# Mutating a nanobody against a Bacteroidota DUF177 protein

The target is a DUF177 domain-containing protein from Bacteroidota.

Target sequence: MKGLREYVIPFIGLKNGLHHFNFEIGAPFFSHFPDSLIRECGLFVDLAFDKKERLFVLNFDISGTISTECDRCGQALDLPIHGNHTLYVKKGEQPEEEDEEEDITWIADGESELDTSEWIYEFIHLSIPVRKLHPDLADGTPGCNPDILARLGHNEDQPKDSDPRWDQLRTIIKDK

Starting nanobody (both chains are numbered sequentially, not by an antibody scheme): EVQLVESGGGLVQAGGSLRLSCVASGITVSDKPMAWYRQPPGNERDWVATIGKTGNHYADSVKGRFTVSRDNAKNTLYLQMNSLEPEDTATYYCWDFDNEIWGQGTLVTVSS

This is the structural model for those sequences.
């Protein structure tokens, strides 16, 4: 209960309509999730909570930086992440035969508050790219420390597609 | 075409101030998450500050010295840098989370 209470919305006291909640997510948040691979981060979650009679529409806008390691060079990486996720919460009893839809969940009619912490956790992970890399520079060169890249690969592992001869061939073929 | 163009960098003495601008085209900066990052010479790009819809975050190294803001009428993101230190020397980039695009960068050099 401690440390996650601020992510609970006591919706029974809210008027119908749109409400905004802001959460700052850092390392203490993830200490409550023992399987988390995220330990250090600075994230903002902007929750747009639209309360209707029998339906809540929750939009989570997640932005910020996670501290991780680059999958290419192994060095520290301040990875920018962003995600926008919509969840529908329906009042009532979930039909037994209905397929579980990832953007729909059910709460009992007697509930008075909504704990958003597990959804925030899941949506943060959905916002992390599969491969975590230092972003390329504006000119397309790798954003990793070049001294580290040189030590990892003595052959300057360029993609074969970036061979200058291939670029020259593309030009010749195009002009024929 | 989405473009971000940073400007306002230059040479400044330690303790000085600079304001960086990032002018956006092809997108609007209002109500969008955007950020500033910096790349010290020969090093990786580090996060500096984020401006979200309703709030801001700052890296510990710049907290209290830097302020991120935007002017929606000019479609421009700002980074106000005060009490500059030689460790703040870097190329500064703005970042658009939605389109995942960087600007070209603007160089800030802080002399001791």
């Amino acid at each position: 209960m401690k440390g996650l209470r601020e992510y609970v919305i006591p919706f029974i006291g809210l008027k119908n309509g749109l409400h905004h909640f802001n959460f700052e997510i850092g390392a203490p948040f993830f200490s409550h999730f023992p399987d988390s691979l995220i330990r250090e981060c600075g994230l903002f979650v902007d929750l747009a909570f639209d309360k209707k009679e029998r339906l809540f529409v929750l939009n989570f806008d997640i932005s910020g930086t996670i501290s991780t390691e680059c999958d290419r060079c192994g060095q520290a990486l301040d990875l920018p992440i962003h995600g926008n996720h919509t969840l529908y919460v329906k009042k009532g009893e979930q039909p037994e035969e209905e397929d579980e839809e990832e953007d729909i969940t059910w709460i009992a009619d007697g509930e008075s508050e909504l704990d958003t912490s597990e959804w925030i956790y899941e949506f943060i992970h959905l916002s992390i790219p599969v491969r975590k890399l230092h972003p390329d520079l504006a000119d397309g060169t790798p954003g990793c420390n070049p001294d580290i890249l040189a030590r990892l690969g003595h052959n300057e592992d360029q993609p074969k597609d970036s061979d200058p001869r291939w670029d020259q061939l593309r030009t010749i073929i195009k002009d024929k | 075409e989405v473009q971000l163009v940073e400007s306002g960098g230059g040479l400044v003495q330690a303790g000085g101030s600079l304001r960086l601008s990032c002018v956006a085209s092809g997108i609007t900066v209002s109500d969008k998450p955007m950020a500033w990052y910096r790349q010290p010479p020969g090093n990786e790009r580090d996060w500096v500050a984020t401006i979200g819809k309703t709030g801001n975050h700052y890296a510990d190294s710049v907290k209290g010295r830097f302020t991120v803001s935007r002017d929606n009428a000019k479609n421009t993101l700002y980074l106000q840098m005060n009490s500059l230190e030689p460790e703040d020397t870097a190329t500064y980039y703005c970042w658009d989370f939605d389109n995942e695009i960087w600007g070209q960068g603007t160089l800030v050099t802080v002399s001791s």

Every structure and binding outcome here is predicted by computation, and none has been measured.

## P33->V, T54->S, F97->W and D98->I

The binder bearing these four mutations is predicted to stick to the target far worse than the incumbent, which is the best design so far and here the starting one. In that design, P33 in CDR1 rests on target S63, and T54 in CDR2 on target N22. In CDR3, F97 covers target S63, G64 and P80, while D98 grazes target H82. The mutant has no reliable pose, and the loss cannot be pinned on any one mutation.

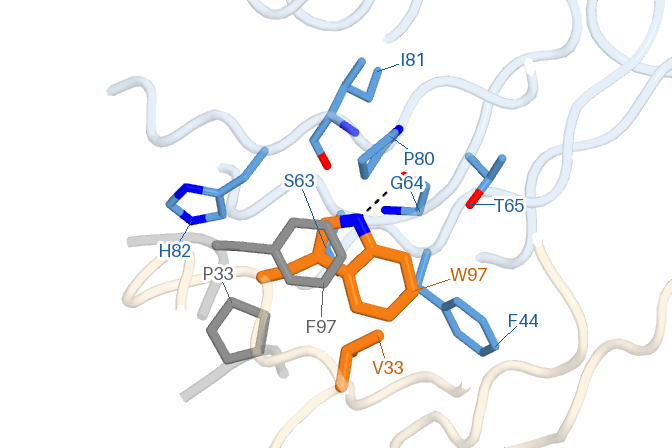
F97->W and P33->V near target S63, G64, P80 and H82, with old side chains gray, new ones orange and target residues blue. In every panel, a dashed line is a polar contact in that particular model; the description keeps to bonds found in a majority of the models.

## K53->A

The interaction made by the K53->A variant is predicted to gain strength over the incumbent. K53 in CDR2 lies against target D46, whereas alanine makes no lasting contact. The gains appear in the binder's framework, where E44 hydrogen bonds to the backbone of target N145 and R45 settles against target P135. The local contacts do not explain why removing a lysine beside an acid should help. This mutant becomes the incumbent.

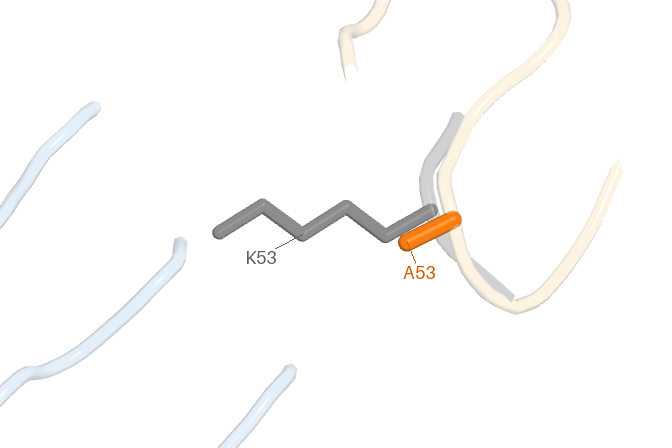
K53->A, with the old binder laid onto the new pose and no target residue close enough to draw.

## H57->D

With H57->D, the modelled binder falls far short of the incumbent. H57 in CDR2 lies over G42 and F44 on a target strand, and with aspartate no dependable pose emerges. A short, charged side chain is probably a poor cover for this nonpolar patch, especially with the target's acidic E24 nearby.

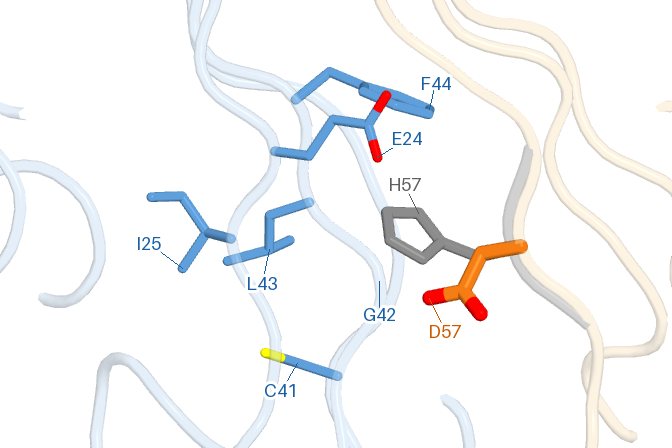
H57->D laid onto the earlier design's pose, near target E24, G42, L43 and F44.

## I51->L, G52->A, G55->S and F97->Y

The binder carrying this set is expected to hold the target less well than the incumbent. In CDR2, I51, G52 and G55 only brush target F44, with G55 also near target E24. After mutation, L51 has no steady contact, A52 grazes target D46 and S63, and S55 hydrogen bonds to target D46. Y97 keeps target S63 and P80 but trades G64 for I81 and H82.

The pose shifts as well. Binder P33 moves from target S63 to H82, binder W47 and W95 pick up target F44 and P135 respectively, and binder E44 loses target H134 and C144. The new contacts apparently do not repay the rearrangement.

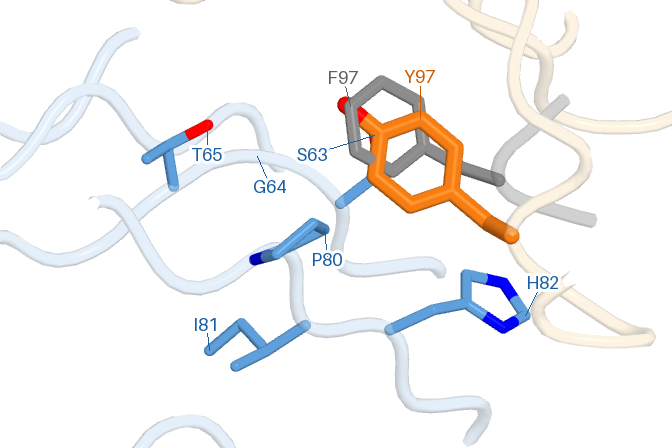
F97->Y beside target S63, G64, P80, I81 and H82.

## H57->L

The interaction made by the H57->L variant loses a great deal of predicted strength against the incumbent. The binder adopts a different pose, in which leucine has no steady partner in place of histidine's contacts with target G42 and F44. Leucine would ordinarily suit a nonpolar patch, so the result may say more about how easily this design is displaced than about leucine's fit.

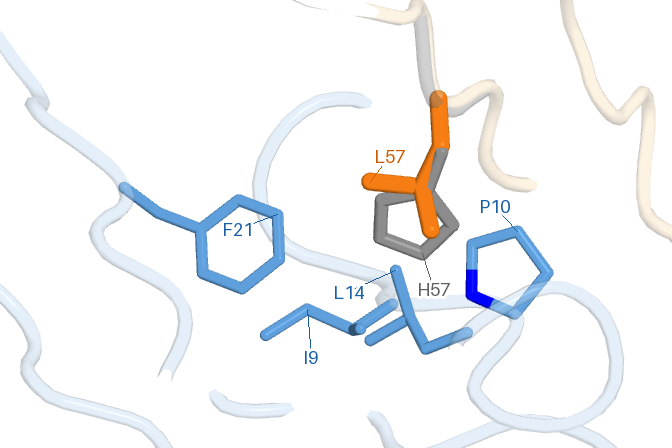
H57->L, with the old binder laid onto the new pose, near target I9, P10, L14 and F21.

## G52->Q

Assessed computationally, G52->Q performs far below the incumbent. Glycine at this CDR2 position hardly reaches target F44, while glutamine packs against it. However, binder H57 loses target G42, and binder E44 loses target C144. A long side chain here may wedge the partners apart, gaining locally at the expense of the wider fit.

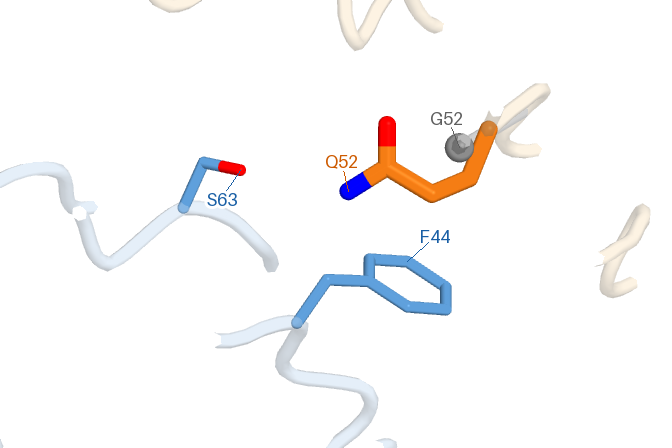
G52->Q beside target F44 and S63.

## F97->Y

The binder bearing F97->Y alone is predicted to stick less well than the incumbent. Tyrosine keeps phenylalanine's packing on target S63, G64 and P80, adds a hydrogen bond to target T65, and makes a backbone hydrogen bond with target H82. These contacts do not explain the decline. One possibility is that taking the hydroxyl out of water costs more than its bond returns.

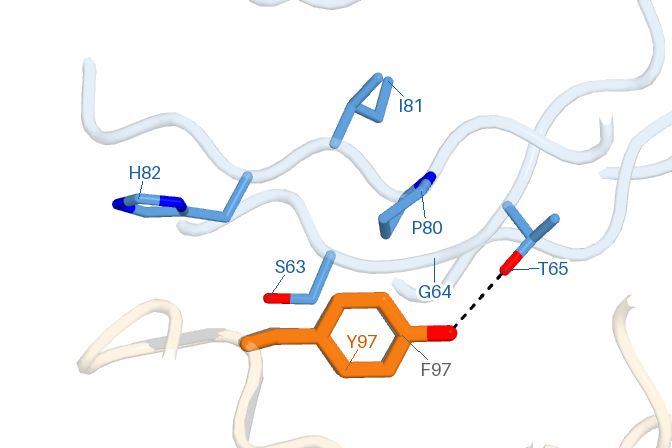
F97->Y among target S63, G64, T65, P80 and H82.

## G55->Y, H57->Y, W95->F and F97->Y

The interaction made by this variant is computed to be much weaker than the incumbent's, and no credible pose is found. In CDR2, tyrosines replace G55, which skims target E24 and F44, and H57, which covers target G42 and F44. In CDR3, both rings resting on target P80 change. F97->Y is unfavorable alone, but the shares of the other mutations are unknown.

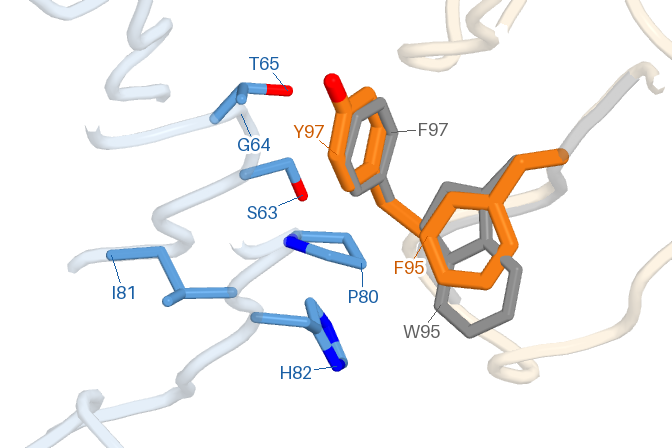
F97->Y and W95->F laid onto the earlier design's pose, near target S63, G64, T65 and P80.

## T54->Y, G55->W, H57->K and F97->Y

With these mutations, the binder underperforms the incumbent by a wide predicted margin. The old residues meet target N22 through T54, E24 and F44 lightly through G55, G42 and F44 through H57, and the S63, G64 and P80 patch through F97. The mutant yields no trustworthy pose. Added bulk in CDR2 could crowd the target's strands, though nothing here isolates that effect.

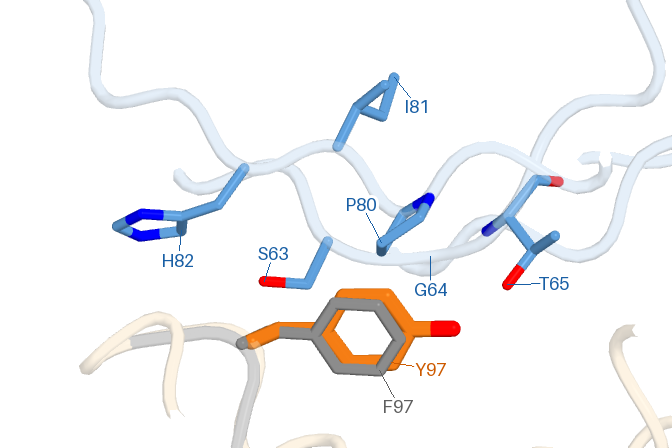
F97->Y laid onto the earlier design's pose, near target S63, G64 and P80.

## F97->H

The binder bearing F97->H is expected to stick far more weakly than the incumbent, and it cannot be placed with confidence. Histidine keeps a flat ring, but one smaller and more polar than phenylalanine's. The surface formed by target S63, G64 and P80 seems to prefer a purely hydrocarbon cover.

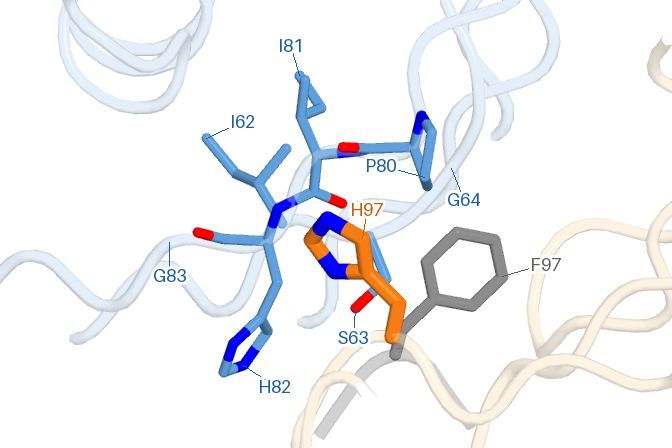
F97->H laid onto the earlier design's pose, near target S63, G64, P80 and H82.

## F97->W

The interaction made by the F97->W variant loses much of the incumbent's predicted strength. No reliable pose replaces phenylalanine's packing on target S63, G64 and P80. Tryptophan is amply hydrophobic, so its larger size is a likely problem. This mutation alone could account for the first mutant's result, although that does not clear the other three.

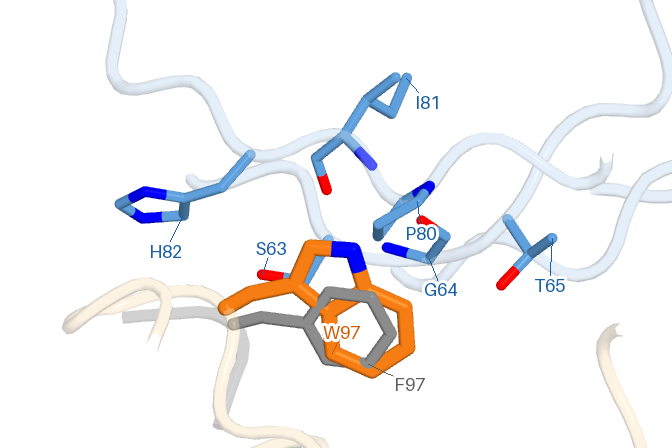
F97->W laid onto the earlier design's pose, near target S63, G64 and P80.

## T54->H

In the prediction, T54->H leaves the binder far behind the incumbent. Threonine sits against target N22, while histidine gives no convincing pose. The ring may be awkward in this part of CDR2, but the loss of so modest a contact does not explain so large a drop.

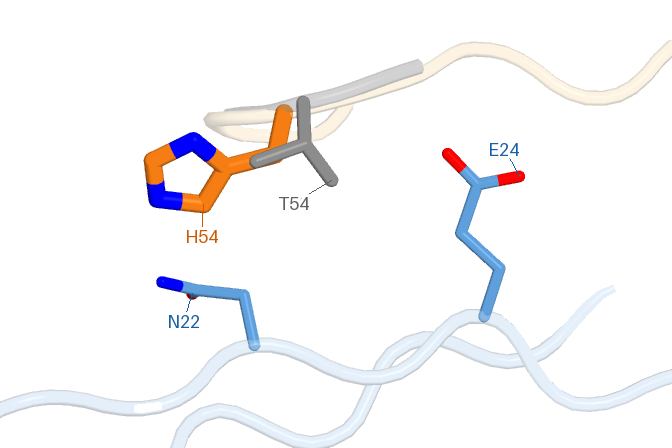
T54->H near target N22 and E24.

## T50->V

The binder bearing T50->V is predicted to grip the target much less well than the incumbent. T50 in CDR2 packs against target F44, and the valine mutant has no well-defined pose. The two side chains are nearly the same shape, with a methyl replacing a hydroxyl. That hydroxyl may help organize the binder, though no hydrogen bond to the target accounts for its importance.

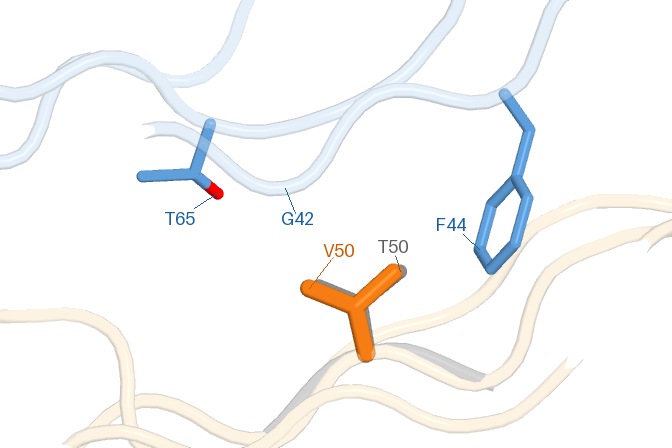
T50->V laid onto the earlier design's pose, near target G42, F44 and T65.

## P33->R, A53->K, N56->A and D98->Q

The interaction made by this variant gains predicted strength over the incumbent. R33 keeps proline's packing on target F44 and S63, hydrogen bonds to S63, and forms salt bridges with target D46 and D61. Q98 packs on target H82, giving up aspartate's hydrogen bond to it but also removing a negative charge near target D61. In CDR2, the restored K53 has no steady contact, and N56->A gives up a light touch on target F44.

Elsewhere, binder R45 hydrogen bonds to the backbone of target D136, binder W102 reaches target P80, and binder H57 loses target G42. A better match to the acidic strands is a plausible reason for the gain, but no single mutation can take the credit. All four carry forward in the new incumbent.

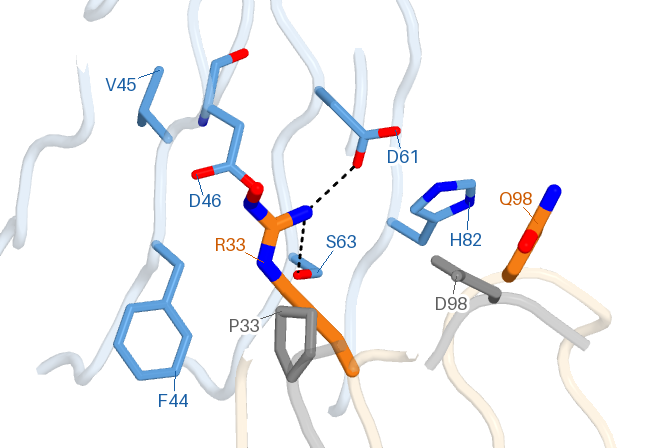
P33->R and D98->Q near target F44, D46, D61, S63 and H82.

## H57->L on the R33 background

Assessed in this background, H57->L is predicted to outperform the incumbent. Histidine here hydrogen bonds to target E24 and packs on E24 and F44. Leucine surrenders the bond but spreads across target E24, G42, L43 and F44. Binder E100 also gains packing and a hydrogen bond with target H82. In exchange, binder R33 leaves target F44, Q98 leaves target H82, and R45 loses its bond to target D136.

The same mutation was strongly unfavorable earlier. The intervening changes may hold the pose firmly enough for leucine to use the nonpolar patch, so a rejected mutation can deserve a retest once its surroundings change. This mutant becomes the incumbent.

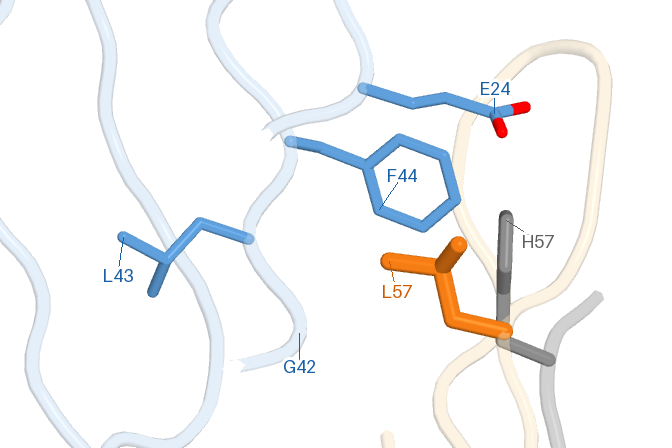
H57->L against target E24, G42, L43 and F44.

## F97->G

The binder bearing F97->G is computed to stick far worse than the incumbent, with no dependable pose. F97 covers target S63, G64 and P80 and makes a backbone hydrogen bond with target H82. Glycine removes the ring and probably loosens CDR3, a loss that even the improved interface does not absorb.

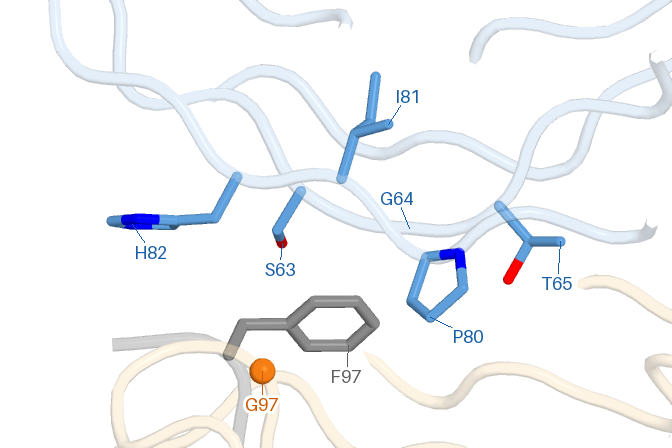
F97->G near target S63, G64, P80 and H82.

## R33->Y

The interaction made by the R33->Y variant keeps roughly the incumbent's predicted strength. Arginine forms salt bridges with target D46 and D61, and packs on and hydrogen bonds to S63 and D61, the latter through its backbone. Tyrosine instead packs on target F44, D46 and S63 and hydrogen bonds to D46. Packing with a polar tip can apparently stand in for charge pairing. With no clear gain, R33 stays.

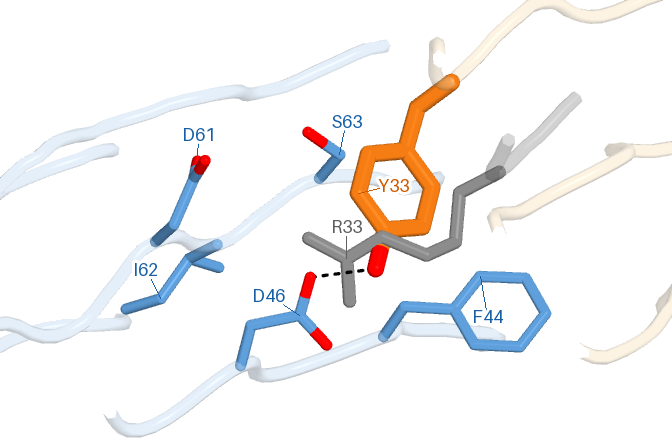
R33->Y near target F44, D46, D61 and S63.

## What this target wants from a binder

The best design overall carries P33->R, N56->A, H57->L and D98->Q, with position 53 back to lysine. It is predicted to bind far better than the start, with a confidently modelled interface.

Final sequence: EVQLVESGGGLVQAGGSLRLSCVASGITVSDKRMAWYRQPPGNERDWVATIGKTGALYADSVKGRFTVSRDNAKNTLYLQMNSLEPEDTATYYCWDFQNEIWGQGTLVTVSS

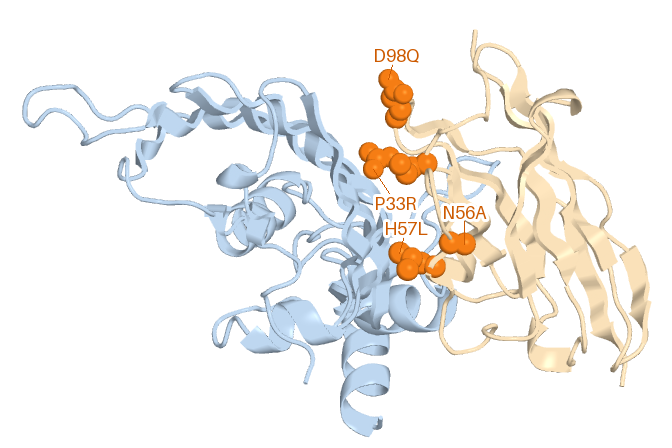
The final complex, with the target pale blue, the binder pale orange and side chains that differ from the start as orange spheres.

The predictions favor phenylalanine at binder position 97, over target S63, G64 and P80. Tyrosine falls short there, and histidine, tryptophan and glycine fall far short. At binder position 33, they favor a long side chain that can hydrogen bond near target D46 and S63, with arginine and tyrosine about equal. Over target G42, L43 and F44, they favor leucine at binder position 57, but only in the background containing R33, K53, A56 and Q98.

Around these positions, binder Y37, W47 and W95 together cover target T65, D78 and P80, and binder E100 meets target H82. The framework's Q39, E44, R45 and W102 engage the target's loops around P135 and C144. None of these was mutated alone, so their support comes from the modelled contacts.

In CDR2, the predictions favor keeping T50, G52 and T54 and avoiding an acid at position 57. They also argue against trading the overall fit for an extra local contact, since a new hydrogen bond or packing partner does not by itself make a better design against this target.